# Editing a minibinder against a Paenibacillus DUF1854 protein

The target was a DUF1854 domain-containing protein from Paenibacillus, possibly a single domain of it. Its site centred on a largely hydrophobic loop, flanked by strands and a helix bearing basic side chains. All structures were predicted and all effects on binding were judged from those models, not measured.

Target sequence: MSKLVYLNRSKPVVRIFRSQAGSISMEIDHEVYSKISIVRCFPYTIPDKHISVKSESGAELYTIDCLSQLSEESRLVVEEALRERYMIPRITRIASIKKRGAYWSWSVDTDYGATRLMMMNLHETIRQITPARWIVTDQDGRRFEFSKNESLDAHSLKQWGSIKFQ

Starting binder, 65 residues: MSEPREFSEAEARELARDILFYIESVGDELPSPMRFMLDSFREQYGFESDEEALAYMEELLEAER

Predicted starting complex, target first:
Amino acid sequence: MSKLVYLNRSKPVVRIFRSQAGSISMEIDHEVYSKISIVRCFPYTIPDKHISVKSESGAELYTIDCLSQLSEESRLVVEEALRERYMIPRITRIASIKKRGAYWSWSVDTDYGATRLMMMNLHETIRQITPARWIVTDQDGRRFEFSKNESLDAHSLKQWGSIKFQ
Amino acid sequence: MSEPREFSEAEARELARDILFYIESVGDELPSPMRFMLDSFREQYGFESDEEALAYMEELLEAER
């Protein structure tokens, strides 16, 4: 038996759906697993690849190599579950960025409401994904998406420019 | 002396961030894709245990200052 099936790539038929109670289930090869969890393996580097599906007890059931492999219905459920688990709101406005002793305090508006981020080390908490997109992680582990090319006014860009990170 | 360039220093730090975050936030056994990457990391660097590799990963992130 091959360790990784390198010679014969077959993909089982997978359906991922919400139950009436709101938990997520997966049907694979005519078997249904209830109350599964969906977690990213590489949330910082390749957040949309290698998504792990785990049983209620935490056992690995399946790996989604990339979201495009799923039917549209299943993909929407997975994307919603990932948003809920990783809480990646988009920053739509930066009201202020200030240093408060050992911490940086960011007052921002997001598509999920206004909030304040507290971070100690910007180099460890701000990660560039593309030339124009960053993930900002506060000290509580909440992650926010920032896009320099879209949806930011001149004030927000000035606030962003006031910090010297590369 | 460097081996084939499977993990540059930057790539090692990126992997360290992903693995350490998963352990802190999820805390169960590593999924197969992460297990594969950690095993590859251990083989490249000659670590005999996960604990040794994880300690090095913590050092990589601390030295980033």

The binder's first helix lay against the target loop, Cys41 to Thr45, while a connecting loop and the second helix covered target Cys41 and Phe42. The best design so far served as the baseline for each new one.

## Asp18Phe

The Asp18Phe variant, built from the starting baseline, was predicted to be a far weaker binder. Binder Asp18, in the first helix, had rested against target Phe42 through Thr45, hydrogen bonding to Thr45 and the Tyr44 backbone. With phenylalanine, no reliable complex emerged. A bulky ring cannot accept those hydrogen bonds and probably crowded the loop.

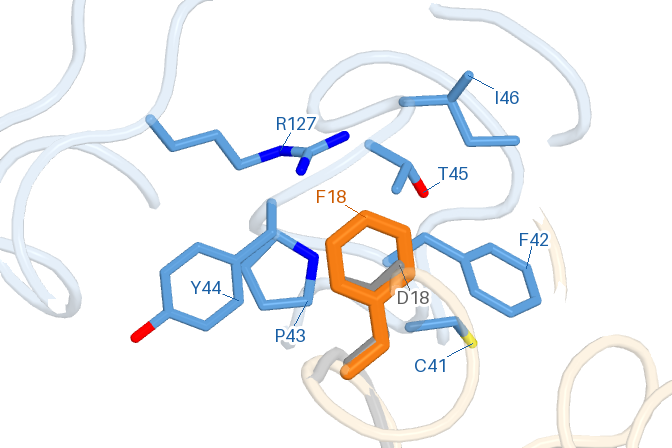
Asp18Phe laid onto the baseline pose near target Phe42 to Thr45, with the old side chain gray, the new one orange and target residues blue. The close-ups each come from a single predicted structure, whose polar contacts are dashed; the text counts only contacts that most of the models share.

## Glu14Asp

Glu14Asp was modelled next and appeared to leave binding unaffected. Like the glutamate, binder Asp14 touched target Thr45 and formed a salt bridge with Arg127, so the shorter acid seemed sufficient. Elsewhere, binder Asp28 stopped packing against target Lys54. The edit was not kept.

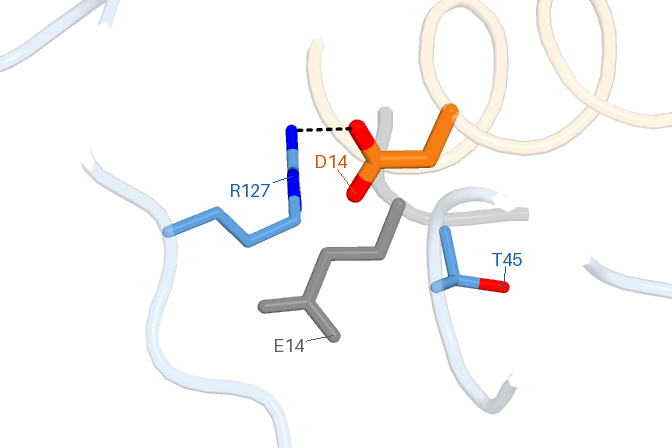
Glu14Asp beside target Thr45 and Arg127.

## Met34Ala

A quick look at Met34Ala suggested that it helped predicted binding. Binder Met34, in the second helix, had contacted target Cys41 and Phe42, whereas alanine reached only Phe42. Binder Phe21 also lost touch with target Tyr44. These losses did not explain the gain, though a small side chain may have let the helix settle more comfortably. This design became the baseline.

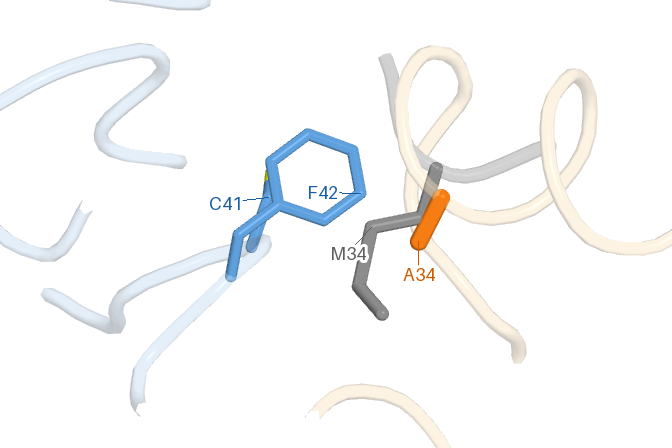
Met34Ala beside target Cys41 and Phe42.

## Arg17Leu, Asp18Val and Pro31Ile

After Arg17Leu, Asp18Val and Pro31Ile, the binder was expected to hold the target far more loosely than the baseline did, and it found no convincing placement. Binder Arg17 had leaned on target Tyr44, and Pro31, in the connecting loop, on Cys41 and Ser52. Valine could not reproduce the hydrogen bonds of Asp18, a plausible cause, but the edits were not separated.

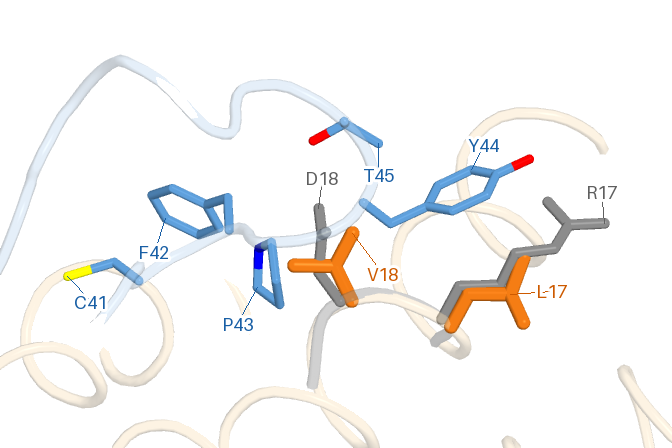
Asp18Val and Arg17Leu laid onto the baseline pose near target Cys41 to Thr45.

## Phe21Met and Ser25Gln

The binder with Phe21Met and Ser25Gln was a stronger predicted hit than the baseline. Both positions lay in the first helix. Phe21 had contacted target Pro43, and the more flexible methionine reached Tyr44 as well. Ser25 had only grazed target Arg85 and Tyr86, while the longer glutamine lay against Tyr86. Either edit could have improved the fit, and both entered the baseline.

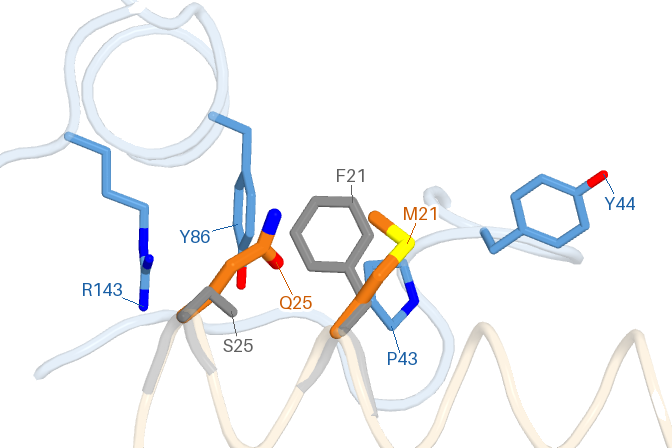
Phe21Met and Ser25Gln near target Pro43, Tyr44 and Tyr86, with the old binder laid onto the new pose.

## Tyr22Asn and Ala34Arg

Built from that baseline, the variant with Tyr22Asn and Ala34Arg was computed to bind far more weakly, with no dependable pose. Binder Tyr22, in the first helix, had hydrogen bonded to target Lys54, which asparagine may have been too short to reach. Arginine put bulk and charge where Ala34 had met target Phe42. Either could have been responsible.

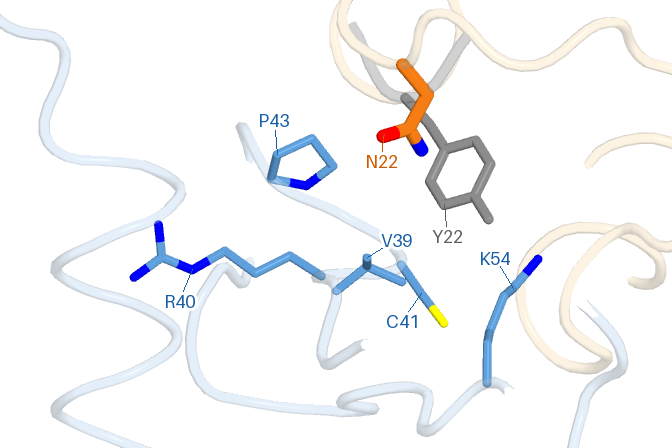
Tyr22Asn laid onto the baseline pose near target Val39, Arg40, Cys41 and Lys54.

## Glu14Asp on the updated baseline

Modelled in this newer background, Glu14Asp appeared to make no difference to binding. Binder Glu14 now contacted only target Thr45, and aspartate did the same, suggesting that length mattered little here. Glutamate stayed.

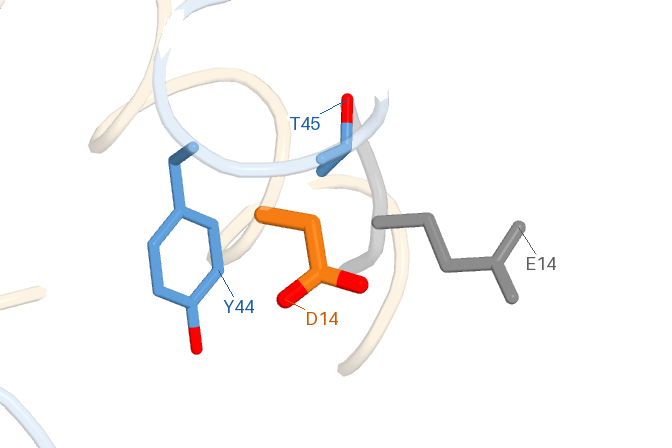
Glu14Asp beside target Tyr44 and Thr45.

## Arg17Glu, Asp18Glu and Glu24Lys

Taken together, Arg17Glu, Asp18Glu and Glu24Lys seemed to hurt predicted binding badly, leaving no trustworthy complex. The charge reversals affected binder Arg17, which had touched target Tyr44, and Glu24, a first-helix residue without a stable partner. Asp18Glu preserved the charge, but its extra methylene may have displaced the carboxylate from Thr45 and the backbones of Tyr44 and Thr45. Individual effects remained unknown.

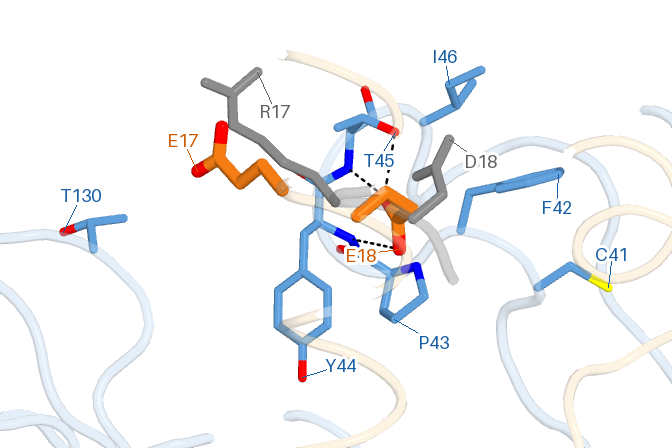
Asp18Glu and Arg17Glu near target Cys41 to Ile46.

## Tyr22Gln, Glu24Asp and Ala34Thr

With Tyr22Gln, Glu24Asp and Ala34Thr, the predicted hold on the target was much looser than the baseline's. Binder Gln22 hydrogen bonded to the target Arg40 backbone instead of Lys54. Asp24 gained a salt bridge with target Arg127 and touched Ile129 and Ile135. Thr34 traded packing on target Phe42 for a hydrogen bond to the Cys41 backbone.

Binder Gln25 and Glu58 also made new contacts with target Arg85 and Thr130, respectively, while Pro33 lost His50. The new polar contacts may not have repaid the lost packing, but the cause was unclear.

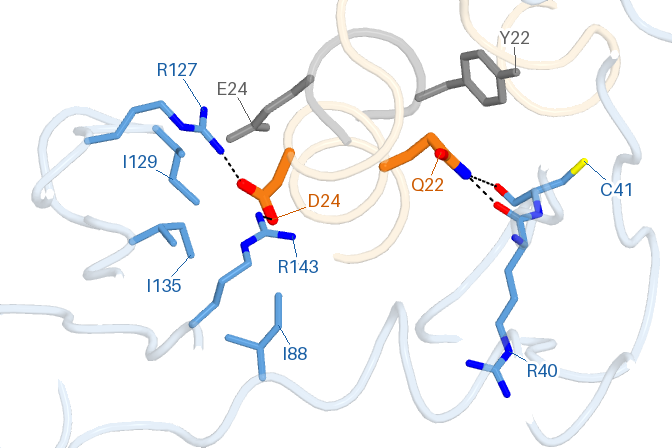
Tyr22Gln and Glu24Asp near target Arg40, Cys41, Arg127, Ile129 and Ile135.

## Gln25Ala

The binder with Gln25Ala was a weaker predicted hit than the baseline. Alanine still touched target Tyr86, and its backbone gained a hydrogen bond to Arg85, so the contacts alone did not account for the decline. Glutamine may have covered the ring more fully, and it was retained.

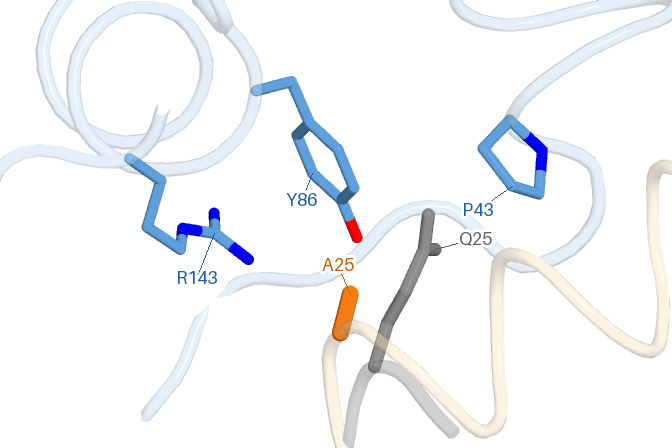
Gln25Ala near target Pro43, Tyr86 and Arg143.

## Tyr22Asp and Pro31Leu

The variant with Tyr22Asp and Pro31Leu was predicted to be a much weaker binder and could not be placed with confidence. Aspartate removed the binder's ring and the hydroxyl that had reached target Lys54. Leucine gave up proline's rigidity beside target Cys41 and Ser52. Either might have unsettled the interface.

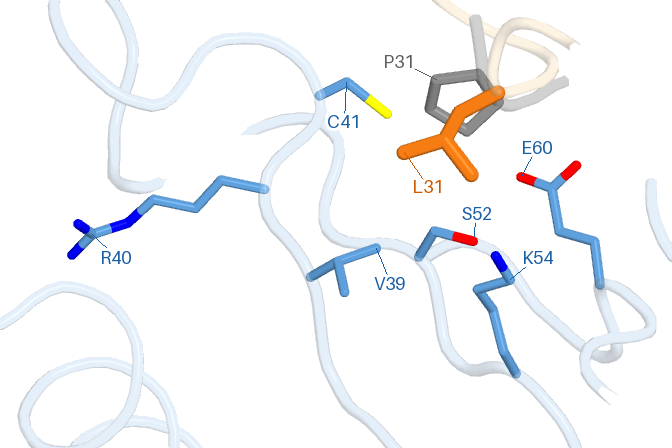
Pro31Leu near target Cys41, Ser52 and Lys54.

## Asp18Leu, Tyr22Met and Glu24Val

In the model, Asp18Leu, Tyr22Met and Glu24Val appeared to impair binding severely, and no credible pose remained. Leucine resembles aspartate in shape but could not replace its hydrogen bonds to the target loop. Methionine likewise lacked the hydroxyl of binder Tyr22, while Glu24 had no regular contact to lose. Lost polar anchoring was a likely explanation.

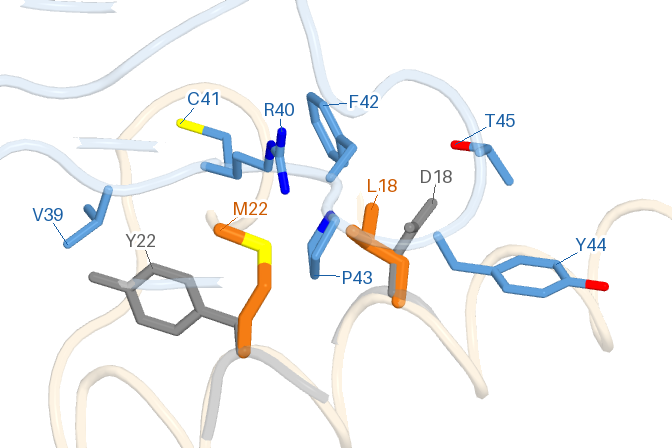
Asp18Leu and Tyr22Met laid onto the baseline pose near target Val39 to Thr45.

## Val26Ile, Asp28Pro and Arg65Lys

As a set, Val26Ile, Asp28Pro and Arg65Lys seemed to help predicted binding. At the end of the binder's first helix, Ile26 kept valine's contact with target Val39 and added Arg85. Pro28, in the loop, gave up aspartate's packing and salt bridge with target Lys54. Position 65 had no lasting target contact before or after.

Binder Tyr22 and Glu29 also lost their hydrogen bonds to Lys54, and Tyr22 now rested on target Val39, Arg40 and Cys41. Better packing, perhaps with a stiffer loop, apparently outweighed these losses. All three edits joined the baseline.

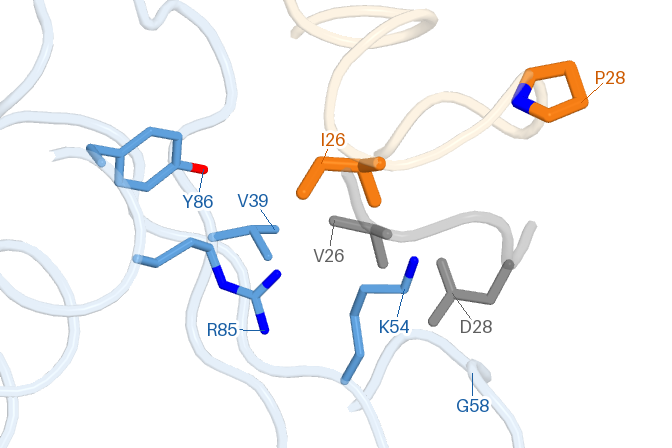
Val26Ile and Asp28Pro near target Val39, Lys54 and Arg85.

## Met1Asp and Glu24Tyr

After Met1Asp and Glu24Tyr, the binder was expected to hold on about as tightly as the baseline. Neither residue at its N terminus engaged the target consistently. Binder Glu24 had by now formed a salt bridge with target Arg127, whereas tyrosine found no stable partner, and the pose shifted. That bridge therefore seemed dispensable. Neither edit was kept.

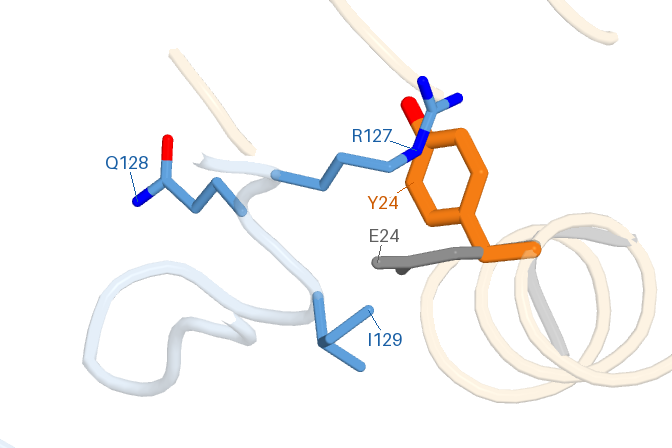
Glu24Tyr near target Arg127, Gln128 and Ile129, with the old binder laid onto the new pose.

## Met1Phe and Asp18Ala

The binder with Met1Phe and Asp18Ala was a far weaker predicted hit, without a reliable pose. Binder Met1 had made no sustained contact, making the loss of Asp18's hydrogen bonds to target Tyr44 and Thr45 the likelier cause. Alanine adds no bulk, so crowding alone seemed unlikely to explain this position's sensitivity.

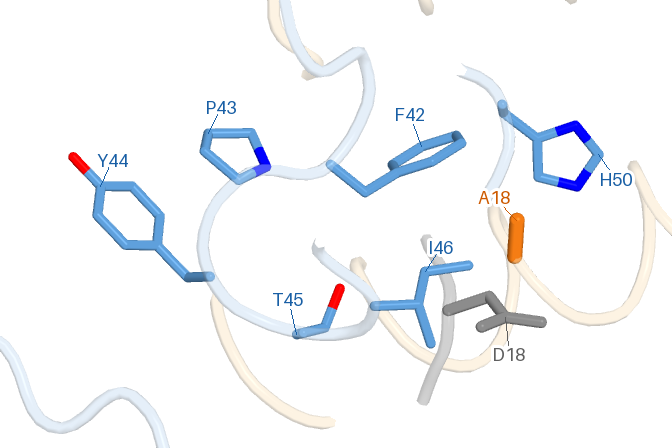
Asp18Ala near target Phe42 to Thr45.

## Glu14Asp, Asp18Glu and Tyr22Arg

The variant with Glu14Asp, Asp18Glu and Tyr22Arg was computed to be far weaker than the baseline, and its placement was uncertain. Glu14Asp alone had been neutral beside target Thr45, pointing toward the other edits. Binder Glu18 may have overshot its hydrogen-bond partners, while Arg22 replaced a well-packed ring with a positive charge near target Arg40.

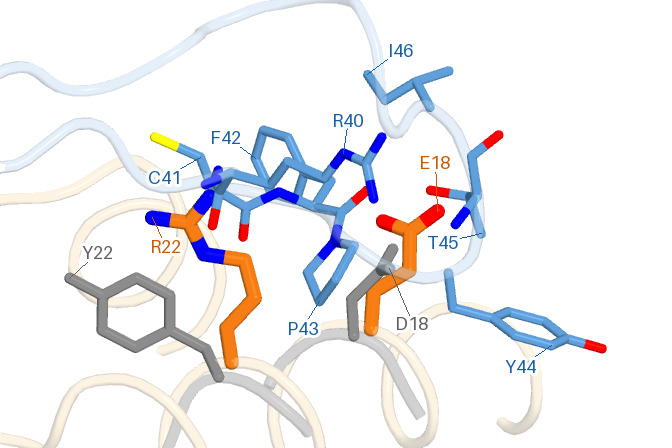
Asp18Glu and Tyr22Arg laid onto the baseline pose near target Arg40 to Thr45.

## The best design and what the target wanted

The best design carried Phe21Met, Ser25Gln, Val26Ile, Asp28Pro, Met34Ala and Arg65Lys. It was predicted to bind far better than the start, with a confidently modelled interface.

Final binder: MSEPREFSEAEARELARDILMYIEQIGPELPSPARFMLDSFREQYGFESDEEALAYMEELLEAEK

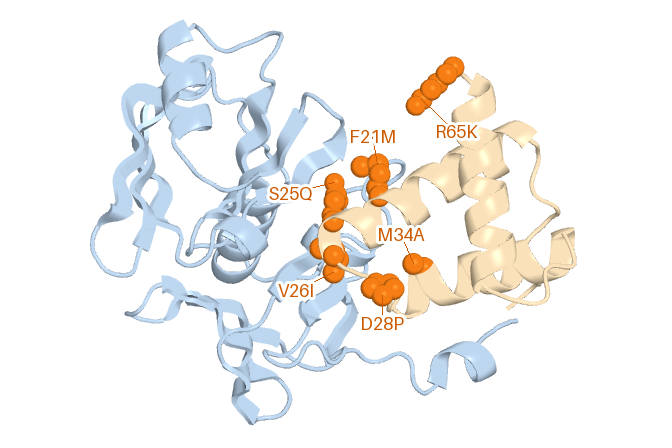
The final complex, with the target pale blue, the binder pale orange and side chains that differ from the start as orange spheres.

Above all, the predictions favored a short carboxylate at binder position 18, hydrogen bonded to target Thr45 and the loop backbone. Every design replacing Asp18 fared far worse, although only phenylalanine was tried alone. They also favored keeping aromatic Tyr22 against target Val39 to Cys41, and rigid Pro31 against Cys41 and Ser52, though these were only changed alongside other edits.

Around that core, the models preferred small Ala34 by target Phe42 and the longer Gln25 on Tyr86. Flexible Met21 on Pro43 and Tyr44 and branched Ile26 on Val39 and Arg85 belonged to favorable combinations. Binder Arg17 on target Tyr44, Ser32 bonded to Glu60, and Pro33 and Met37 on Phe42 filled out the interface without being tested singly.

Either acid served at binder position 14, and salt bridges to target Lys54 and Arg127 appeared optional. The predictions argued against disturbing Asp18, adding bulk at position 34, or trading close packing around the target loop for extra polar contacts.